A binder for this site has to satisfy two kinds of surface at once. The target is a YadA-like family protein from Gammaproteobacteria, and the site is mostly β-strand. Valine, leucine, alanine and glycine make much of it greasy and fairly flat, while tyrosine, lysine and arginine add polar groups and charge. One strand also offers its backbone for pairing. The chemical problem is to cover the greasy part with well-fitting side chains without leaving the polar groups unanswered. The structures and the affinity rankings here are all computed; no binding measurement supports them.

Target sequence: MGAIDDRVTNLGDQMQQAFYDTNQRIDDVKKHANAGIAAAMALEAAPYLAGKYTYAVGAAYHGGENAVGVTLRKTADNGRWSLSGGVAAASQGDPSFRVGLSGSFN
Starting binder, a 90-residue minibinder: SLHKEYEASSPKEFIRNFEELLEEVKGDPELQRDIKRGFLILTRMIRDAKRAMKNGEPLPYYPNPEDLVPEDEEVDFAEASEEFMDVMNN

Predicted complex (target, then binder):
Amino acid sequence: MGAIDDRVTNLGDQMQQAFYDTNQRIDDVKKHANAGIAAAMALEAAPYLAGKYTYAVGAAYHGGENAVGVTLRKTADNGRWSLSGGVAAASQGDPSFRVGLSGSFN
Amino acid sequence: SLHKEYEASSPKEFIRNFEELLEEVKGDPELQRDIKRGFLILTRMIRDAKRAMKNGEPLPYYPNPEDLVPEDEEVDFAEASEEFMDVMNN
Repeated sequence: MGAIDDRVTNLGDQMQQAFYDTNQRIDDVKKHANAGIAAAMALEAAPYLAGKYTYAVGAAYHGGENAVGVTLRKTADNGRWSLSGGVAAASQGDPSFRVGLSGSFN
Repeated sequence: SLHKEYEASSPKEFIRNFEELLEEVKGDPELQRDIKRGFLILTRMIRDAKRAMKNGEPLPYYPNPEDLVPEDEEVDFAEASEEFMDVMNN
């Protein structure tokens, strides 16, 4: 095989490898997005109950990905504010987290 | 109404969100205590839920989630954060 034929073949191989790598990254992004959606779906709101810890546990499936989630809420004795936190873990990808404080000034 | 929310995509970021929340309420020791205890309760709940998902077991059920942390235990947030990192890195 001539030297020019080798260089053309090597360039073609590099281009195909780049396309393959790009498609793998797209596929990974899709799987992580689906897992993130499953994680968000698994986070169930915990109910409000003055002076109490309340909780929810959930599971979800989306696009071939599974997730579980837990939410915990502590509501003030007077019921005017609450603190809630949630953690979700999916079958792949990074877990999802939230914490929030809500209340009323009325 | 007042709404303040933090989201995180890493365990360390979540810990930093709780550290920020604890600083914002540093004038309220009872609320700080509740936040620290809630963090540890949540840590133990997700540990159990992750195990259930991994092993195909039923989701956890808690008659009283407060029982996950003894009533007389003072929660050290640095130690609770280490437990959280262990749970999330599992």

In the starting model, the binder's first strand paired through the backbones of Leu2, Lys4, Tyr6 and Ala8 with the target's Gly103, Leu101, Val99 and Phe97. Helix 2 of the binder lay across the target's sheet, with Leu42, Met45 and Ile46 over Val70, Leu72 and Val87. This design was the first baseline.

The first mutant combined Leu21 to Trp with Tyr62 to Ile. Leu21, on helix 1, made only slight contact with the target's Leu83 and Val99. Tyr62, in a loop, packed against the target's Tyr55 and hydrogen-bonded to it through its own backbone. Predicted affinity fell sharply, and the baseline stayed. The model gave no reliable placement for either new side chain. Tryptophan's bulk and the loss of an aromatic ring at 62 are both possible causes, and the pair cannot be separated.

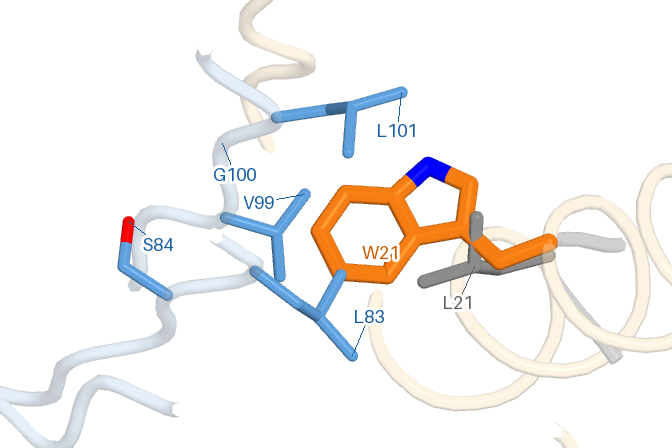
Leu21 to Trp, with the old side chain in gray, the new one in orange and the target's Leu83, Ser84, Val99, Gly100 and Leu101 in blue. Here and below, any dashes link polar atoms that lie close in one sampled model; the discussion ignores those that don't recur across predictions.

The next mutant carried three swaps: Ala8 to Ser, Asp34 to Glu and Met88 to Leu. Ala8 paired with the backbone of the target's Phe97 and packed on its ring. Asp34, on helix 2, formed a salt bridge with the target's Lys74 and a backbone hydrogen bond to Tyr53. Met88, on helix 3, covered the target's Val87, Pro95 and Phe97. The mutant was predicted to bind better, and all three swaps entered the baseline. Ser8 kept the backbone pairing, Glu34 hydrogen-bonded to Tyr53 but no longer showed the salt bridge, and Leu88 touched only Phe97. Glutamate's longer side chain may have helped it reach Tyr53, though no single swap can be credited.

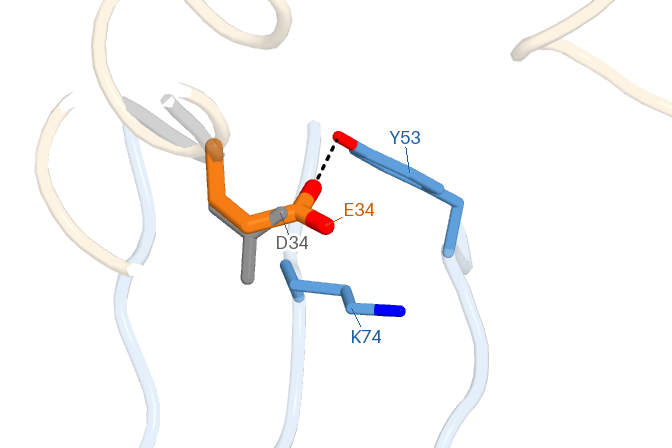
Asp34 to Glu, shown with the target's Tyr53 and Lys74.

Leu2 to Lys, Arg37 to Pro and Ile46 to Ala came next. Leu2 paired with the backbone of the target's Gly103 and packed on Phe105; Arg37, on helix 2, lightly touched Tyr53; Ile46 sat on Val70 and Val87. The mutant was predicted to bind much worse, so the baseline was unchanged. No dependable pose emerged. Proline disrupts helical hydrogen bonding, which makes Arg37 to Pro a plausible contributor, but the other two swaps may also have done harm.

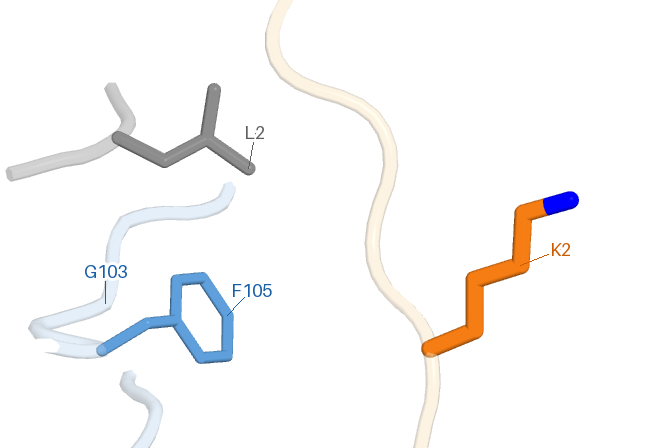
Leu2 to Lys, laid onto the earlier design's pose, with the target's Gly103 and Phe105.

Another mutant paired Met45 to Ile with Leu88 to Phe. Met45 packed on the target's Tyr55, Val70 and Leu72, and Leu88 on Phe97. Predicted affinity was essentially unchanged, and the baseline was kept. Ile45 held only Val70, whereas Phe88 spread over Val87, Pro95 and Phe97. Contact lost at one position may have been offset by contact gained at the other.

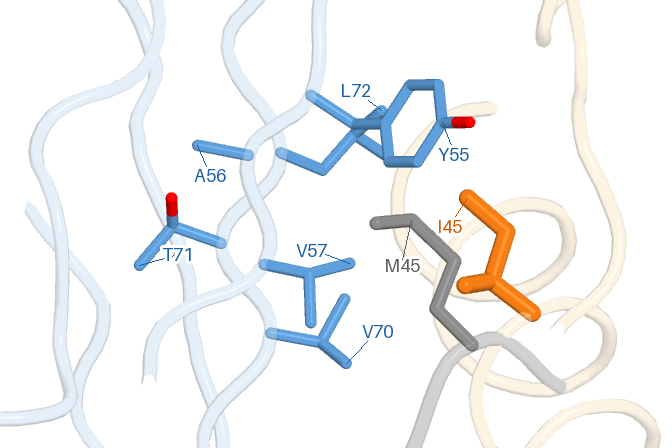
Met45 to Ile, shown with the target's Tyr55, Ala56, Val57, Val70, Thr71 and Leu72.

In the following mutant, Ser8 went to Ala and Leu42 to Phe. Ser8 contributed its backbone pairing with the target's Phe97. Leu42, near the middle of helix 2, packed on Val70, Thr71, Leu72, Gly85, Gly86 and Val87. The mutant underperformed in silico, and the baseline stood. Ala8 preserved the pairing, but Phe42 lost Val70 and Thr71, and the binder's Ile46 and Ala49 each lost a valine contact. The larger ring may have fitted this crowded patch less well, although the swap at 8 was not tested apart from it.

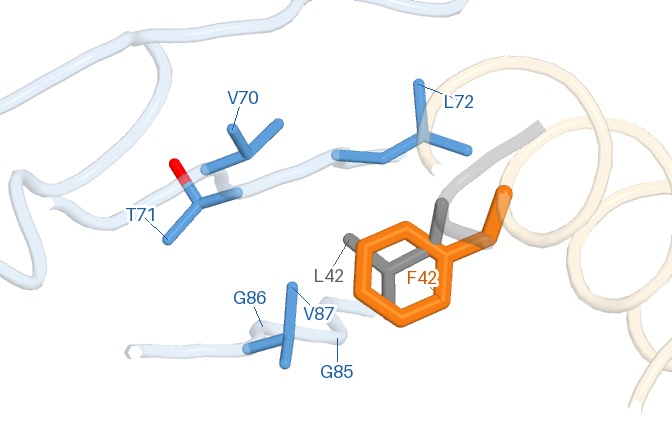
Leu42 to Phe, shown with the target's Val70, Thr71, Leu72, Gly85, Gly86 and Val87.

Glu7 to Ile and Gly38 to His were then combined. Glu7, on the binder's strand, grazed the target's Phe97 and Arg98; Gly38, on helix 2, grazed Tyr53 and Leu72. This mutant outperformed the baseline in silico and replaced it, carrying both swaps forward. Ile7 touched its neighbors as lightly as before. His38 packed on Tyr53, Leu72, Leu83 and Gly85, and its side chain hydrogen-bonded to the backbone of Leu72. Glycine has no side chain to offer, so the new contacts at 38 are a likely source of the gain, though not an isolated one.

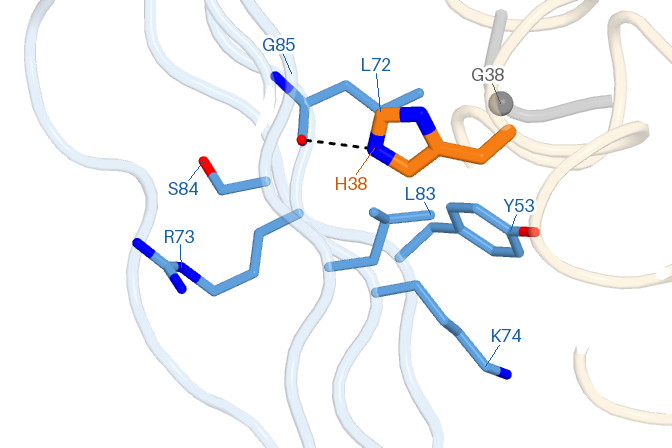
Gly38 to His, shown with the target's Tyr53, Leu72, Arg73, Lys74, Leu83, Ser84 and Gly85.

Ser10 to Lys and Leu88 to Met followed, the latter restoring the starting residue. Ser10, in a loop, brushed the target's Phe97, and Leu88 packed on the same ring. The double swap was expected to enhance affinity, and it became the baseline. Lys10 still only brushed Phe97, while Met88 again covered Val87, Pro95 and Phe97. Elsewhere, the binder's Arg37 gained a hydrogen bond to Tyr53. Methionine's longer, flexible side chain may account for the wider contact, but leucine had entered at 88 within an improved mutant too, so its own effect remains unclear.

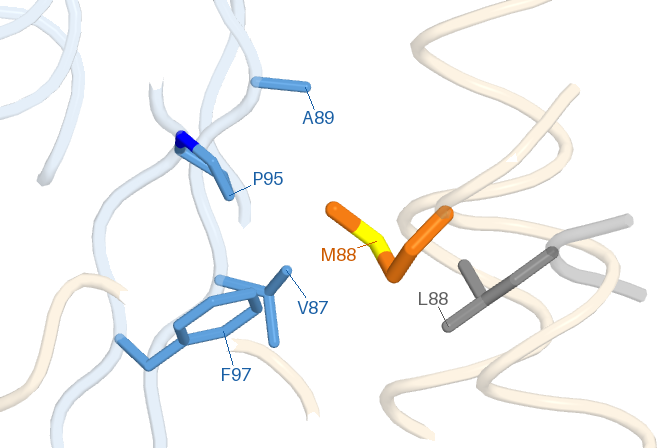
Leu88 to Met, shown with the target's Val87, Ala89, Pro95 and Phe97.

Met45 was revisited, this time as Met45 to Ala, together with Lys50 to Arg. Met45 covered the target's Tyr55, Val70 and Leu72; Lys50, farther along helix 2, packed on Ala89. The pair was predicted to impair binding, and the baseline held. Arg50 kept its contact, but Ala45 reached only Val70. Alanine's small size probably left the patch poorly filled, with the caveat that two residues changed together.

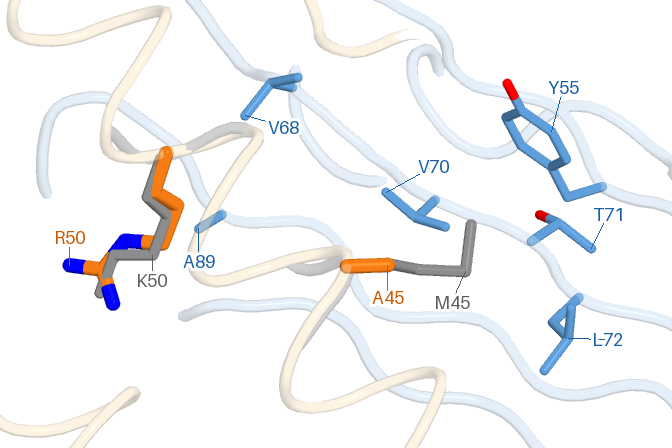
Met45 to Ala and Lys50 to Arg, shown with the target's Tyr55, Val68, Val70, Thr71, Leu72 and Ala89.

The next pair was Ile41 to Leu and Tyr61 to Val. Ile41, on helix 2, packed on the target's Tyr53 and Leu72, while Tyr61, in a loop, made slight contact with Tyr55. Predicted affinity held level, and neither swap was adopted. Both new residues kept the old contacts. Leucine and isoleucine are isomers of similar greasiness, which fits the flat result.

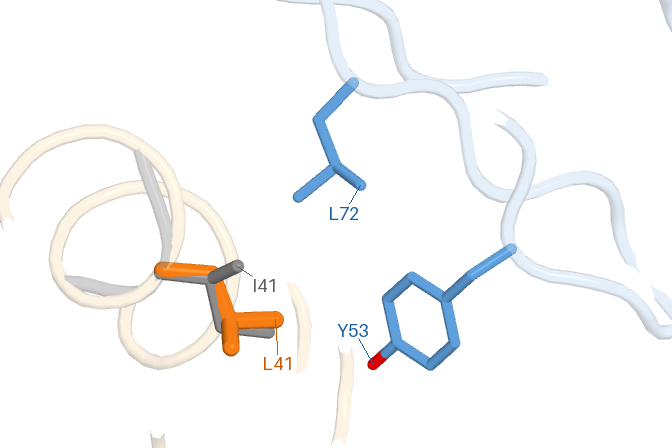
Ile41 to Leu, shown with the target's Tyr53 and Leu72.

Three swaps came together in Phe14 to Met, Tyr61 to Arg and Phe84 to Leu. Phe14, on helix 1, packed on the target's Val87, Phe97, Arg98 and Val99; Tyr61 grazed Tyr55; Phe84, on helix 3, packed on Phe97. The mutant matched the baseline in silico without displacing it. Met14 kept only Phe97, Leu84 merely grazed it, and Arg61 still grazed Tyr55. The binder's Lys10 formed a salt bridge with the target's Asp94, which may have made up for some of the lost packing.

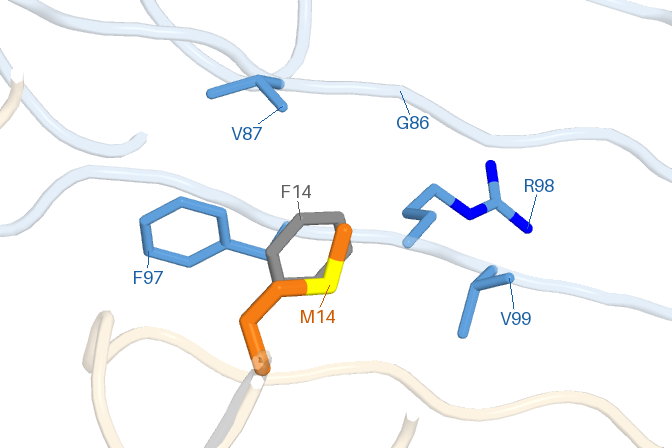
Phe14 to Met, shown with the target's Gly86, Val87, Phe97, Arg98 and Val99.

Phe18 to His, Leu42 to Glu and Ile46 to Arg formed another triple mutant. Phe18, on helix 1, packed on the target's Val99; Leu42 on Leu72, Gly85 and Val87; Ile46 on Val70 and Val87. Predicted affinity dropped steeply, and the baseline remained. No trustworthy pose was found. Charged side chains pay a cost when they are buried against greasy ones, a likely reason here, though the three effects are entangled.

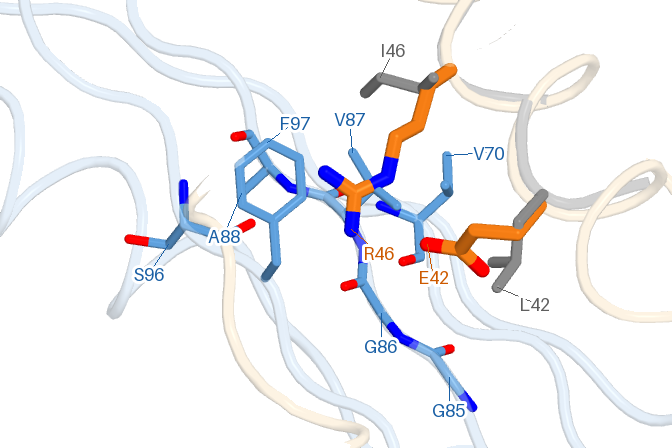
Leu42 to Glu and Ile46 to Arg, laid onto the earlier design's pose, with the target's Val70, Gly85, Gly86, Val87, Ala88, Ser96 and Phe97.

Ser1 to Arg was joined with Pro11 to Val. Ser1 grazed the target's Gly103 and Ser104, and Pro11, on helix 1, packed on Phe97. The mutant was expected to reduce affinity greatly, so the baseline was retained. Arg1 made no lasting contact and Val11 only grazed Pro95 and Phe97. The backbone pairings of the binder's Leu2 and Lys4 also disappeared. The contacts do not show which change mattered most.

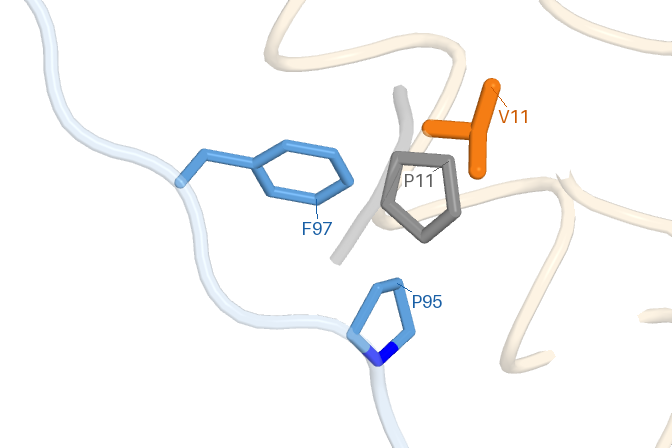
Pro11 to Val, shown with the target's Pro95 and Phe97.

Phe18 to Glu and Ile46 to Lys tested the same two greasy positions again. Phe18 lay on the target's Val99, and Ile46 on Val70 and Val87. This mutant badly underperformed the baseline, which stayed in place. Once more the model could not settle on a pose. Putting charge against valines is a reasonable explanation, but the share owed to each position is unknown.

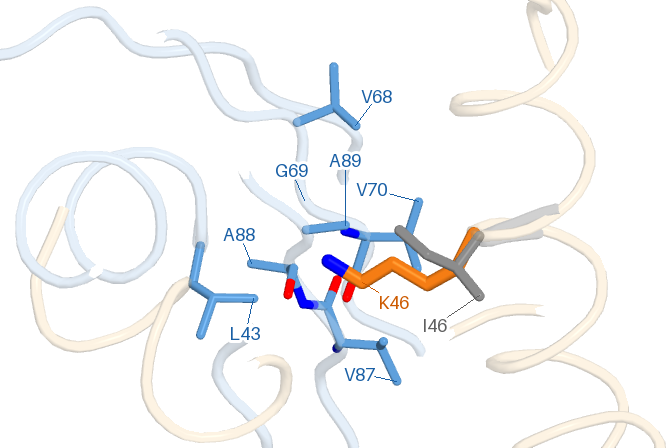
Ile46 to Lys, laid onto the earlier design's pose, with the target's Leu43, Val68, Gly69, Val70, Val87, Ala88 and Ala89.

On the binder's strand, Glu5 went to Lys and Ile7 to Leu. Glu5 formed a salt bridge with the target's Arg98, and Ile7 packed on that same arginine. The mutant showed no clear change in predicted affinity, and the baseline continued. Lys5, which shares arginine's positive charge, lost the salt bridge and only grazed Val99 and Gly100; Leu7 still packed on Arg98. The contacts do not explain why losing the salt bridge cost so little.

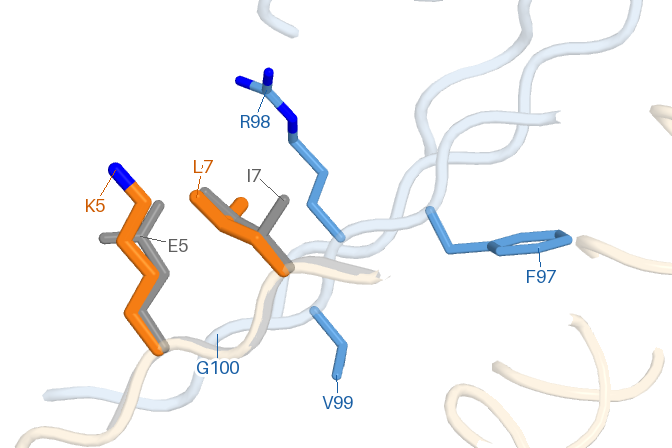
Glu5 to Lys and Ile7 to Leu, shown with the target's Phe97, Arg98, Val99 and Gly100.

Ile35 to Thr was paired with a second use of Phe84 to Leu. Ile35, on helix 2, packed on the target's Leu83, and Phe84 on Phe97. Predicted binding was about equal to the baseline's, and no swap was carried forward. Thr35 still packed on Leu83, while Leu84 had no steady contact. Threonine retains a methyl group, which may be enough for this small contact.

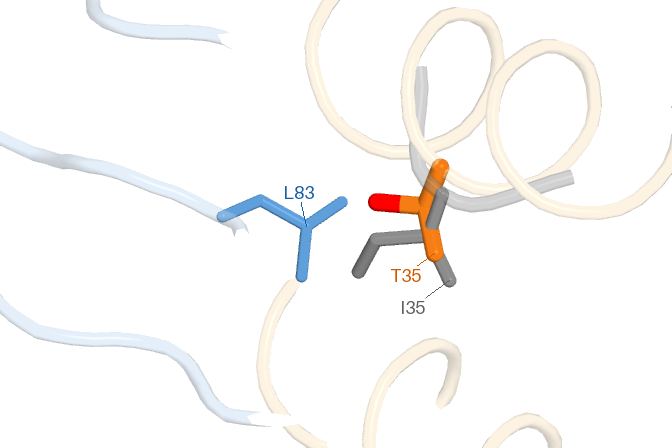
Ile35 to Thr, shown with the target's Leu83.

Ile46 to Leu and Met53 to Glu came next, both on helix 2. Ile46 packed on the target's Val70 and Val87, and Met53 on Asn66, Ala67 and Val68. The mutant was predicted to bind far worse, leaving the baseline as it was. The interface could not be modelled with confidence. Glutamate's charge suits the greasy part of this patch poorly and is a plausible cause, but leucine at 46 cannot be cleared.

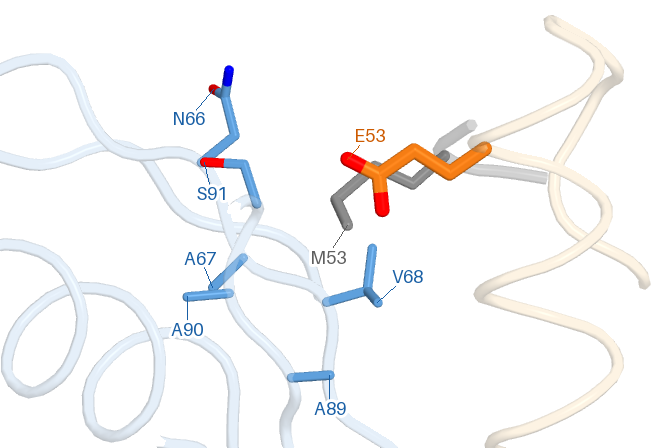
Met53 to Glu, laid onto the earlier design's pose, with the target's Asn66, Ala67, Val68, Ala89, Ala90 and Ser91.

Ser9 to Thr and Pro11 to Tyr were introduced together. Ser9 grazed the target's Asp94, Pro95 and Phe97, and Pro11 packed on Phe97. Predicted affinity barely moved, and the baseline was kept. Thr9 lost steady contact, but Tyr11 packed on Pro95 and Phe97 and its side chain hydrogen-bonded to the backbone of Gly93. Those contacts may have compensated for the vanished backbone pairings of the binder's Leu2 and Lys4. The same pairings had disappeared with Arg1 and Val11, so their loss alone does not account for that steep fall.

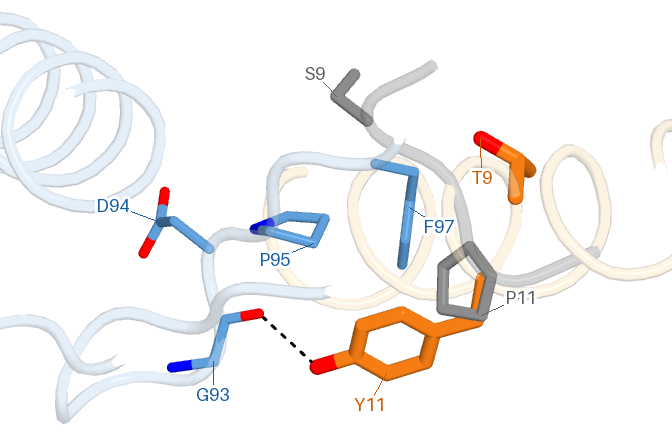
Pro11 to Tyr and Ser9 to Thr, shown with the target's Gly93, Asp94, Pro95 and Phe97.

Ile7 to Met and Glu66 to Lys made up one more mutant. Ile7 packed on the target's Arg98, and Glu66, in a loop, on Tyr53. The result was indistinguishable from the baseline in silico, which therefore stood. Met7 only grazed Phe97 and Arg98, while Lys66 still packed on Tyr53. The contact at 66 evidently did not depend on a negative charge.

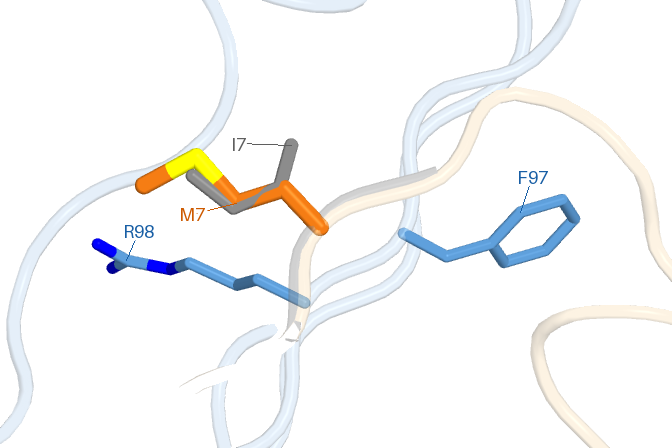
Ile7 to Met, shown with the target's Phe97 and Arg98.

The overall best was therefore the mutant that brought in Lys10 and returned Met88. It differs from the starting design by Ile7, Ser8, Lys10, Glu34 and His38, and its predicted affinity is far higher than the start's.

Final binder: SLHKEYISSKPKEFIRNFEELLEEVKGDPELQREIKRHFLILTRMIRDAKRAMKNGEPLPYYPNPEDLVPEDEEVDFAEASEEFMDVMNN

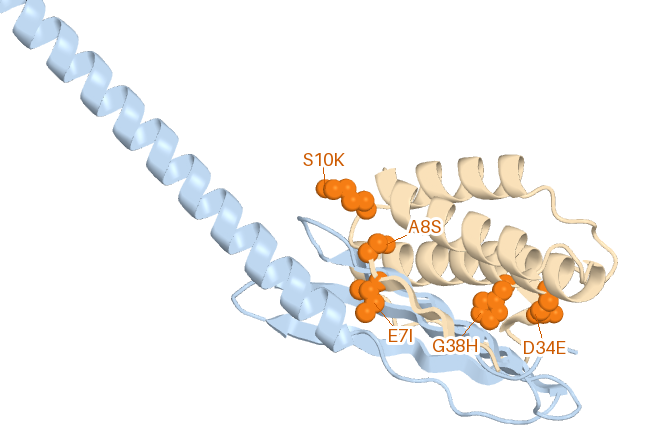
The whole final complex, with the target in pale blue, the binder in pale orange and the side chains that differ from the start as orange spheres.

What the predictions favor is a greasy helix 2 laid over the target's sheet. Leu42, Met45 and Ile46 are its core, facing Val70, Leu72 and Val87. Every swap at 46, whether to alanine, leucine, lysine or arginine, came with a steep predicted loss, always alongside other changes, so keeping isoleucine is the cautious choice. At 45, isoleucine was tolerated and alanine was not favored. At 42, leucine looks preferable to phenylalanine or glutamate. Phe18, Met53 and Tyr62 also merit keeping, though the evidence at each is shared with a partner swap.

Around this core, polar side chains appear useful where they can meet the target's polar groups: Glu34 near Tyr53 and Lys74, and His38 against the backbone of Leu72. The binder's first strand adds backbone pairing, although losing part of it was not always costly. Other positions look forgiving: 41 accepted leucine, 35 threonine, 7 leucine or methionine, and 61 valine or arginine, all with little predicted change. Position 88 appeared as methionine, leucine or phenylalanine without a settled preference.

The predictions advise against charge facing the target's valines, proline within helix 2, and small residues where a broad greasy side chain is needed. Because most swaps were tested in company, these are well-supported suspicions rather than proven rules.